# Side-chain substitutions in a minibinder against a PIN domain protein

The chosen site on this PIN domain-containing protein mixes two kinds of chemistry. Its helices and loops expose leucine, isoleucine, valine and alanine beside charged glutamate, aspartate and lysine. A binder must cover the nonpolar patches without stripping water from charges that it cannot pair. All structures and binding outcomes here are computed, not measured.

Target sequence: MTNPAGEKPTLYIETTIPSYLAARPSRDLVIAGNQQITHEWWNEERERFQIYISQAVLLEAEAGDTKASLLRTNYLKDMQILPVTGEIETIAKEYISVLGIPDKSALDAVHLAYAVIYKLDYLLTWNCKHLAHGEIRKKLKKYNFSLGLETPEIVTPNELMRRD

Starting binder, 86 residues: MSPLEILREIREKLRNLSDDDGGNPSDLYYSVYEDLSDEFSGAFLIFFFASMLSALSRGLSVSEAKKEVEEALQYMIDLVEASEEQ

In silico complex, binder last:
Amino acid sequence: MTNPAGEKPTLYIETTIPSYLAARPSRDLVIAGNQQITHEWWNEERERFQIYISQAVLLEAEAGDTKASLLRTNYLKDMQILPVTGEIETIAKEYISVLGIPDKSALDAVHLAYAVIYKLDYLLTWNCKHLAHGEIRKKLKKYNFSLGLETPEIVTPNELMRRD
Amino acid sequence: MSPLEILREIREKLRNLSDDDGGNPSDLYYSVYEDLSDEFSGAFLIFFFASMLSALSRGLSVSEAKKEVEEALQYMIDLVEASEEQ
């Protein structure tokens, strides 16, 4: 018998995480520092979590330049993949409206839907425009509470480094 | 564009999606958005993308997923054609 998944906190990895891991060092010092923190979390902290992705993450990671996509997808190989459900489709459409996510970025709502429907503890991301954003966190919690749903902690890698 | 013309355009973009590694459903999503965004909302695009996700989640190849999604899209086209031509 293995321990229930509830003893390791559960975590959804959103596509910007493998993007930061695969990217060449940025000339922007803030981004480069965040890339470094992402590598540190990946190498030193990820084993503390039960990690999930979705097919949406894989498809986004495969998009674009072949060399970069290979690097991104290599970080994600062997991860557990959450299947899409009708509930995810439905609530993602609601999130676009309630959270004010632009239509161009509607897939961000899909990532939120996965983490909420599967009741994960964390959603890990660098998308600070539509995911790891204070207004989004506040609106999402309020909306989910009205539906009787719990909300994952939406965090950047910086927020999940051990405090020691 | 009419609803029928929009559906036919989306069908063509789906058919042109490569059956191999170059055929990424996210690229289809963004291509439809860029070309047709004035004609419909992102919620409509989620329907088509989620249909691709559902097929791939069940283990279908990109080629098989395209056929399944195309069948659903063709059903919608047939429904609209019947309503406009009767």

Each round modifies the current lead, initially the starting binder, and is judged against it. Target residues are labelled as such; all others belong to the binder.

## Round 1

Glu34Asn + Ser41Asn + Ala43Met + Ser57Asn alters the margins of the interface. Glu34 has no lasting contact, loop residue Ser41 grazes target Asp103, and in helix 3 Ala43 and Ser57 brush target Lys93 and Gln55/Val84, respectively. The predicted effect is negative, and the lead is unchanged. No reliable pose emerges, and such light original contacts do not explain the loss.

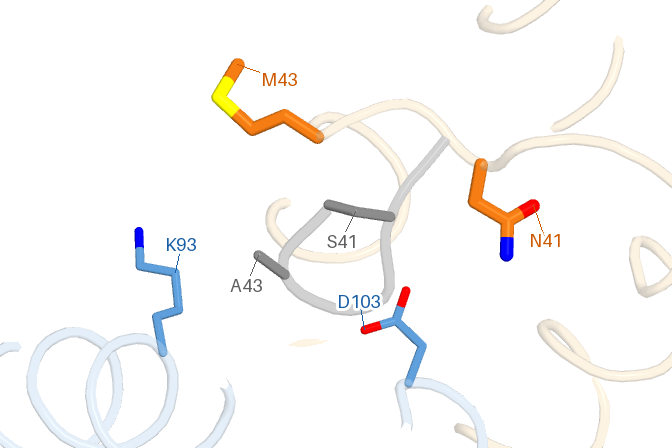
Ala43Met and Ser41Asn, overlaid on the earlier pose near target Lys93 and Asp103, with old side chains gray, new ones orange and target residues blue. In every panel, a dashed line is a polar contact in that particular model; the text goes by what most predictions agree on, which may be fewer bonds.

## Round 2

Pro25Gly + Tyr29Val shrinks two helix 2 residues. Pro25 rests on target Leu59, while Tyr29 lies against target Leu107 and hydrogen-bonds to the backbone of target Asp103. Predicted affinity falls, and the pair is dropped. The binding mode becomes uncertain, plausibly because both replacements offer less nonpolar surface and valine cannot supply the side-chain hydrogen bond.

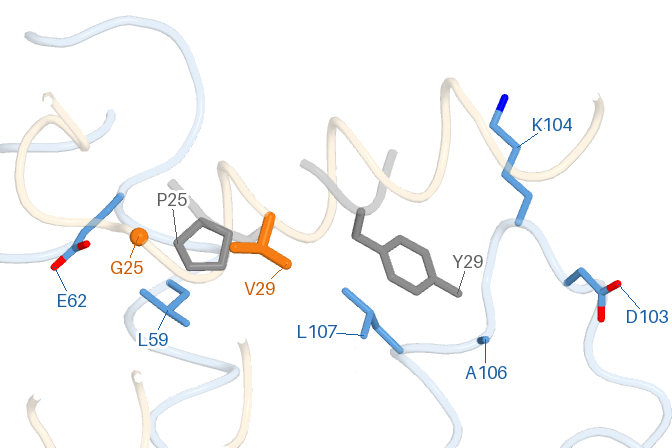
Tyr29Val and Pro25Gly, overlaid on the earlier pose near target Leu59, Asp103 and Leu107.

## Round 3

In Leu17Lys + Tyr30Glu + Met76Leu + Glu85Ala, only Tyr30 reaches the target, lightly, at its Glu60 and Leu107. The others lie in helices 1 and 4. The set is predicted to be harmful and is discarded. The variant cannot be placed with confidence; a disturbed binder fold is possible, but the contacts identify no cause.

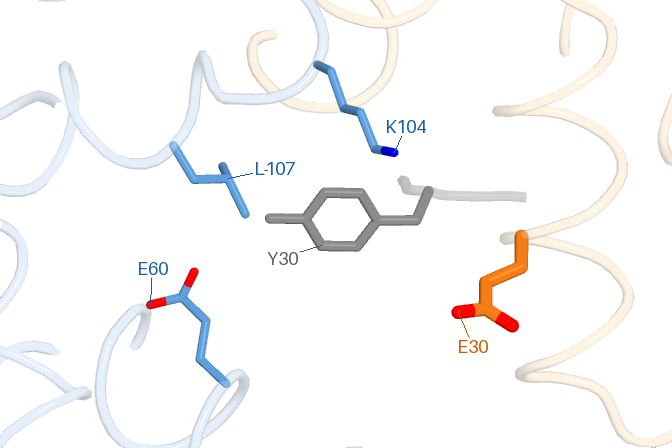
Tyr30Glu, overlaid on the earlier pose near target Glu60 and Leu107.

## Round 4

Tyr33Ile + Ser54Lys replaces a helix 2 ring lying against target Asp103 and Lys104, and a helix 3 serine skimming target Val84. The combination is predicted to destabilize the complex, so the lead stands. No dependable pose results. Short, branched isoleucine may lack the reach needed at 33, or lysine may suit its nonpolar neighbour poorly.

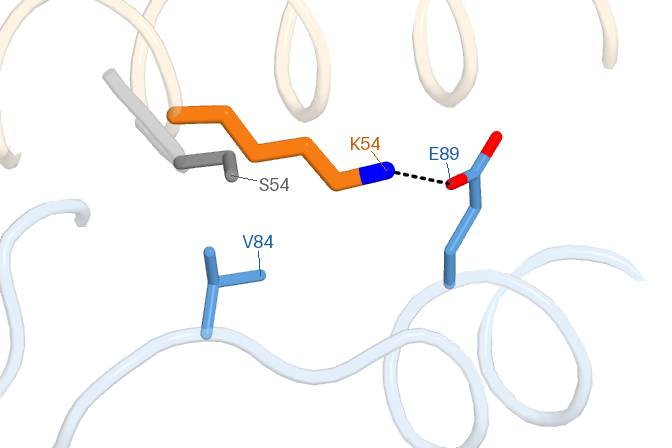
Ser54Lys with target Val84 and Glu89.

## Round 5

Ser41Ala + Phe49Asn changes the serine near target Asp103 and a helix 3 phenylalanine that covers target Leu59 and Leu107. Predicted affinity drops, and neither is kept. The pose is unresolved. Asn49 is the likelier cause, since two leucines offer an amide no hydrogen-bonding partner, although it is not tested alone.

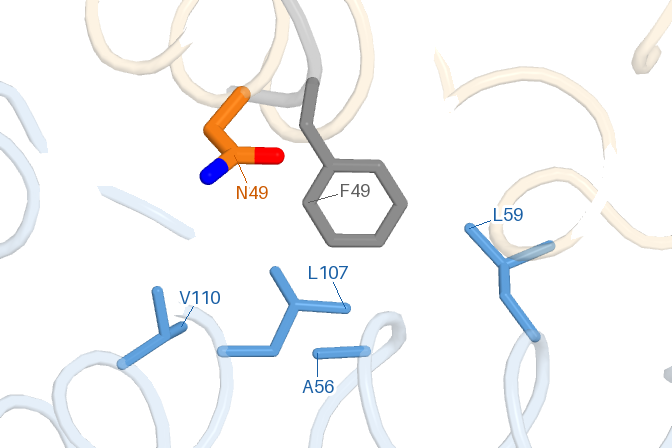
Phe49Asn, overlaid on the earlier pose near target Leu59 and Leu107.

## Round 6

Pro25Ser + Tyr30Glu + Ala43Val + Ile46Val involves two substantial contacts: Pro25 with target Leu59, and Ile46 of helix 3 with target Lys93, Ile96 and Ala106. Tyr30 and Ala43 are peripheral. The predicted effect is negative, leaving the starting design as lead. With no trustworthy pose, one can only suggest that valine underfills the space at 46.

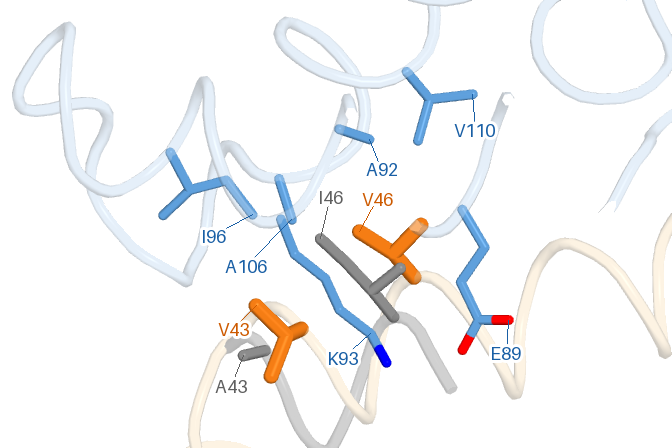
Ile46Val and Ala43Val with target Lys93, Ile96 and Ala106.

## Round 7

Ser26Gly + Phe47Ser trims a helix 2 serine that grazes target Leu59 and Glu60, and a helix 3 ring without steady target contact. The pair is predicted to be helpful and becomes the current lead.

Ser47 hydrogen-bonds to target Glu89 and Lys93, while Gly26 skims target Leu59, Glu62 and Ala63. Tyr29 gains contact with target Leu59, and Ile46 with target Val110. The smaller residues may let both helices settle closer, with the hydroxyl suiting the site's charged rim.

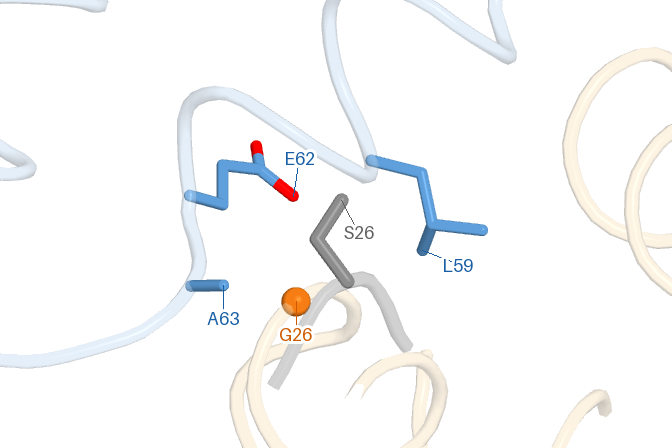
Ser26Gly near target Leu59, Glu62 and Ala63, with the old binder overlaid on the new pose.

## Round 8

Asp27Leu + Tyr33Phe + Ile46Met + Leu53Met spans helices 2 and 3. Asp27 brushes target Ala63 and Gly64, and Tyr33 hydrogen-bonds to the backbone of target Lys104. Ile46 sits among target Glu89, Ala92, Lys93, Ile96, Ala106 and Val110; Leu53 meets target Gln55, Ala56 and Val84.

Predicted affinity falls sharply, and the set is rejected. No pose is convincing. Flexible methionines may fit the two recesses less well, but the simultaneous loss of two polar groups prevents attribution.

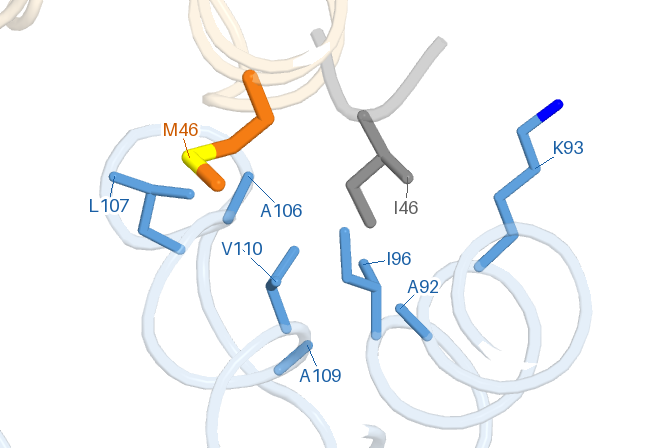
Ile46Met, overlaid on the earlier pose near target Ala92, Ile96 and Val110.

## Round 9

Asn24Leu + Ser37Asp exchanges a loop residue lightly touching target Glu62 and a helix 2 residue just reaching target Lys104. This is predicted to be harmful and is not retained. Leu24 leans on target Glu62 but cannot hydrogen-bond through its side chain, which may be costly beside a carboxylate. Asp37 makes no persistent contact, despite its charge being complementary to lysine.

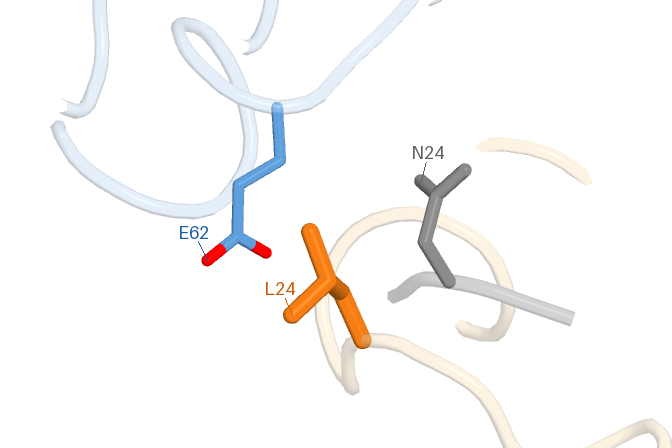
Asn24Leu with target Glu62.

## Round 10

Tyr33Met + Ala43Asp + Phe49Ile + Met52Leu removes the tyrosine bonded to the backbone of target Lys104. In helix 3, Ala43 contacts target Lys93, Phe49 contacts target Leu107, and Met52 grazes target Leu59. The set is predicted to stabilize the complex and is carried forward.

Met33 lies across target Leu59 and Leu107, Ile49 keeps target Leu107, and Leu52 engages target Leu59 more fully. Asp43 rests against target Lys93. Better aliphatic packing around the two leucines may outweigh both the lost hydrogen bond and Ile46's lost contact with target Val110.

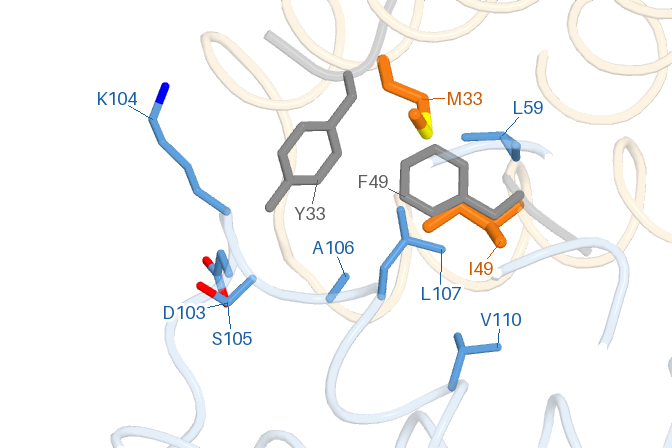
Tyr33Met and Phe49Ile with target Leu59, Lys104 and Leu107.

## Round 11

Pro25Leu + Ile46Phe replaces a proline now lacking steady contact and the isoleucine nestled among target Glu89, Ala92, Lys93, Ile96 and Ala106. Predicted affinity rises, giving a new lead.

Phe46 sits against target Ala92, Lys93 and Ile96. The backbones of Leu25 and Gly26 hydrogen-bond to target Glu62, probably helped by removing proline, which has no amide hydrogen. Asp43 forms a salt bridge with target Lys93, and Tyr29 regains target Leu107. These gains apparently offset three lost links to the target: Met33 to Leu107, Asp38's salt bridge to Lys104, and Gly42's backbone bond to Asp103.

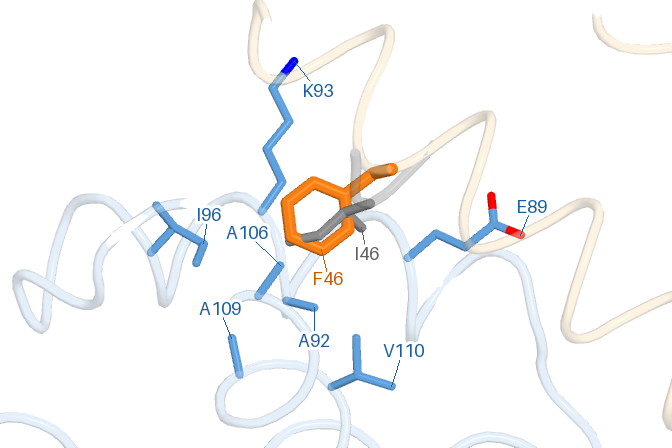
Ile46Phe with target Ala92, Lys93 and Ile96.

## Round 12

Asp43Gly + Leu45Glu + Ile49Gln + Ala50Thr rewrites the face of helix 3. Asp43 pairs with target Lys93, Leu45 contacts target Asp103 and Ala106, Ile49 covers target Leu107, and Ala50 abuts target Glu89. The predicted effect is strongly negative, and the lead is retained.

The variant finds no credible pose. Plausible causes include the deleted salt bridge, a carboxylate beside target Asp103 and, as in round 5, an amide facing target Leu107.

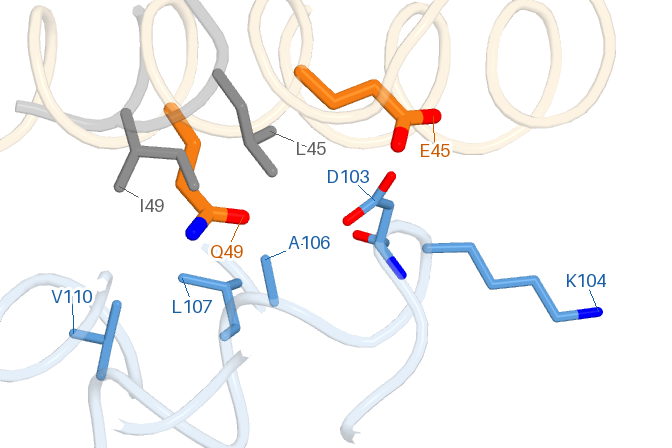
Ile49Gln and Leu45Glu with target Asp103, Ala106 and Leu107.

## Round 13

Asn24Lys + Tyr29Leu + Leu52Trp + Leu56Gly centres on target Leu59. Tyr29 bridges it and target Leu107, Leu52 grazes it, and Leu56 of helix 3 covers it and target Gln55. Asn24 adjoins target Glu62. The set is predicted to be very harmful and is discarded.

Lys24 disengages, Leu29 and Trp52 contact target Leu59, and Gly56 only skims target Gln55. Ile49 loses target Leu107 and Ser57 loses target Gln55. Although Met33 picks up target Leu107 and Ser37 target Asp103, the smaller residues at 29 and 56 probably leave gaps.

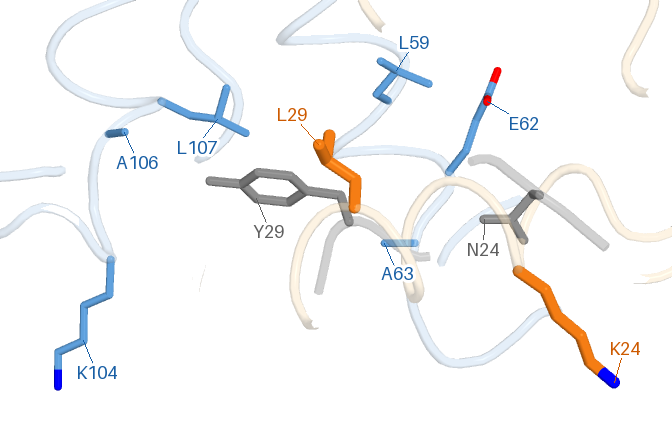
Tyr29Leu and Asn24Lys with target Leu59, Glu62 and Leu107.

## Round 14

Asn24Leu + Leu56Tyr revisits the asparagine beside target Glu62 and the leucine over target Gln55 and Leu59. Predicted affinity falls steeply, so neither is adopted.

Tyr56 contacts target Gln55, Leu58 and Glu62 and hydrogen-bonds to the last, but leaves target Leu59. Leu24 has no stable contact, and Leu25 loses its backbone bond to target Glu62. The new hydrogen bond seems poor compensation, though Leu24, also present in round 9, may share responsibility.

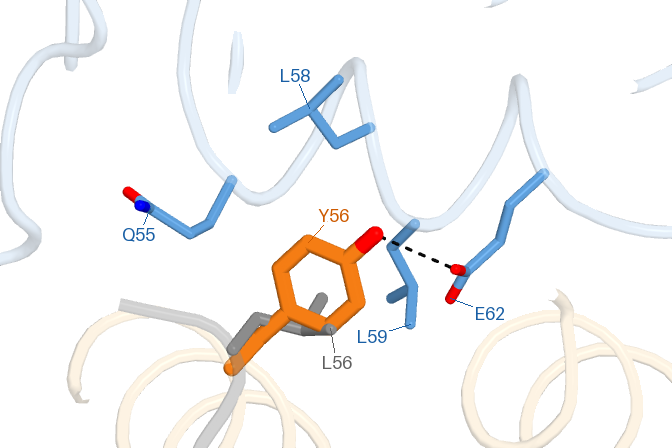
Leu56Tyr with target Gln55, Leu58, Leu59 and Glu62.

## Round 15

In Asn24Thr + Tyr30Glu + Ala55Thr, Asn24 rests against target Glu62, Tyr30 contacts target Ala63 and hydrogen-bonds to target Glu60, and Ala55 of helix 3 has no regular contact. The predicted effect is positive, and the variant becomes the lead.

Thr24 adds a hydrogen bond to the backbone of target Glu62, a plausible source of the gain. Glu30 keeps only target Ala63, Thr55 remains uninvolved, and Phe46 reaches target Val110. Tyr30Glu also appears in rounds 3 and 6, so those losses may reflect its companions or the earlier background.

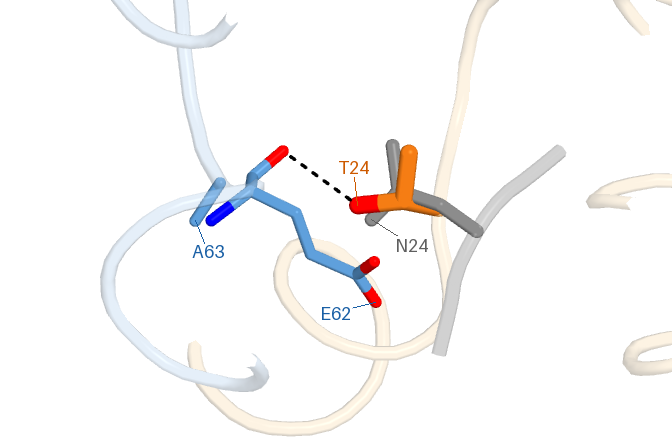
Asn24Thr with target Glu62 and Ala63.

## Round 16

Gly26Asp + Asp27Ala + Ser37His + Phe46Tyr affects several anchors. Gly26's backbone bonds to target Glu62, Asp27 bonds to the backbone of target Gly64, and Ser37 touches target Lys104. Phe46 occupies the pocket of target Ala92, Lys93, Ile96, Ala106 and Val110.

The set is predicted to destabilize the complex severely and is dropped. No pose is well defined. Asp26 may repel target Glu62, Ala27 cannot make a side-chain hydrogen bond, and Tyr46 may bury an unpaired hydroxyl.

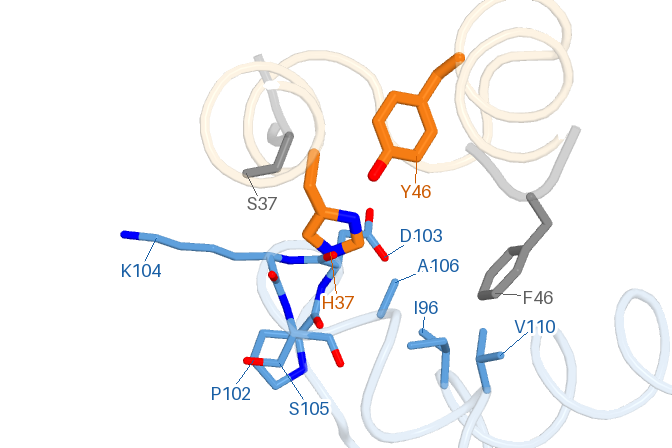
Phe46Tyr and Ser37His, overlaid on the earlier pose near target Ile96, Lys104 and Val110.

## Round 17

Gly22Glu + Phe40Ile changes two loop residues: Gly22 has no consistent contact, and Phe40 grazes target Asp103. The pair is predicted to be harmless but offers no clear gain, so the lead stays. Glu22 brushes target Thr66 and Ile40 still skims target Asp103, suggesting that both positions are peripheral.

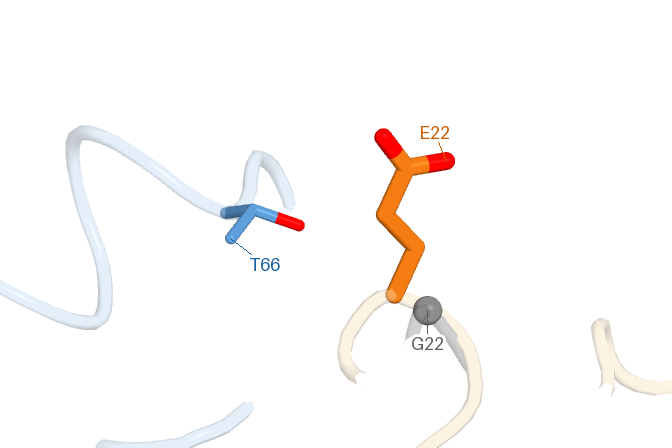
Gly22Glu with target Thr66.

## Round 18

Gly42Trp + Ala50Asn + Leu56Thr + Ser57Asn runs along helix 3. Gly42 grazes target Lys93, while Ala50, Leu56 and Ser57 rest on target Glu89, Leu59 and Gln55, respectively. Predicted affinity falls greatly, and the set is rejected.

Trp42 contacts target Ile96 and Asp103, and Asn50 hydrogen-bonds to target Glu89, but Thr56 and Asn57 make only glancing contacts. Phe46 loses target Ala106 and Val110, and Leu25 its bond to target Glu62. Added bulk may displace the helix while threonine uncovers target Leu59.

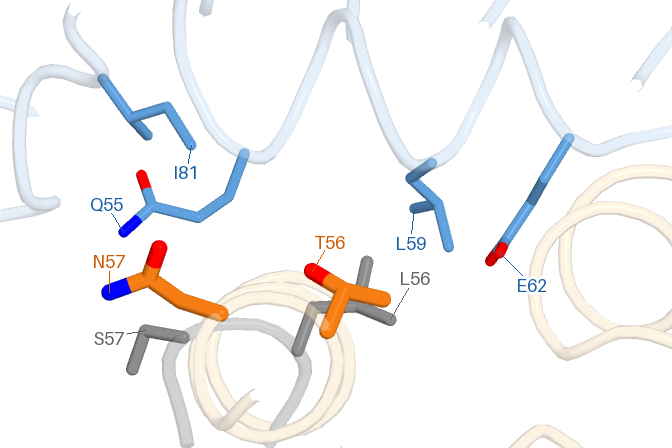
Leu56Thr and Ser57Asn with target Gln55, Leu59, Glu62 and Ile81.

## What the predictions favor

The best design is the round 15 lead, combining the substitutions of rounds 7, 10, 11 and 15. Its interface is confidently modelled, and its predicted binding far exceeds that of the start.

Final binder: MSPLEILREIREKLRNLSDDDGGTLGDLYESVMEDLSDEFSGDFLFSFIASLLSTLSRGLSVSEAKKEVEEALQYMIDLVEASEEQ

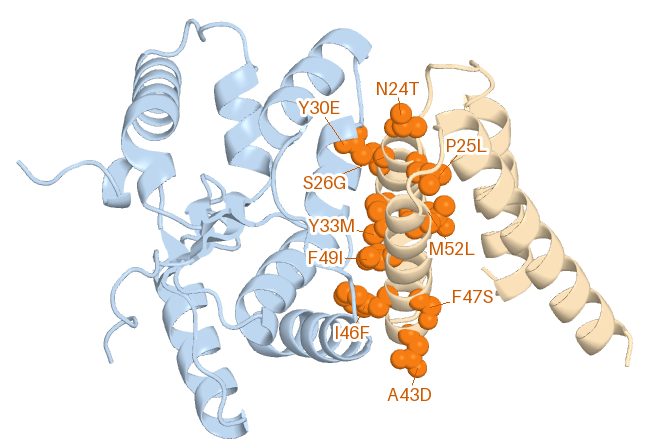
The whole final complex, with the target pale blue, the binder pale orange and side chains that differ from the start as orange spheres.

Because substitutions are always tested in groups, preferences at single positions remain inferences. The predictions favor a nonpolar core: Phe46 in the pocket around target Ala92, Ile96 and Val110, with Leu45 beside target Ala106 and Leu53 against target Ala56 and Val84. Tyr29, Ile49, Leu52 and Leu56 together cover target Leu59 and Leu107.

At the rim, they favor compact polar partners and accessible backbone. Thr24, non-proline Leu25 and Gly26 hydrogen-bond with target Glu62, Asp27 with the backbone of target Gly64, and Asp43 pairs with target Lys93. Small residues suit positions 42, 50 and 57.

The predictions argue against amides at 49, shortening Tyr29, replacing Leu56, leucine or lysine at 24, and acids at 26 or 45, where they would face target carboxylates. Above all, they disfavor gaining an isolated hydrogen bond at the expense of the nonpolar core.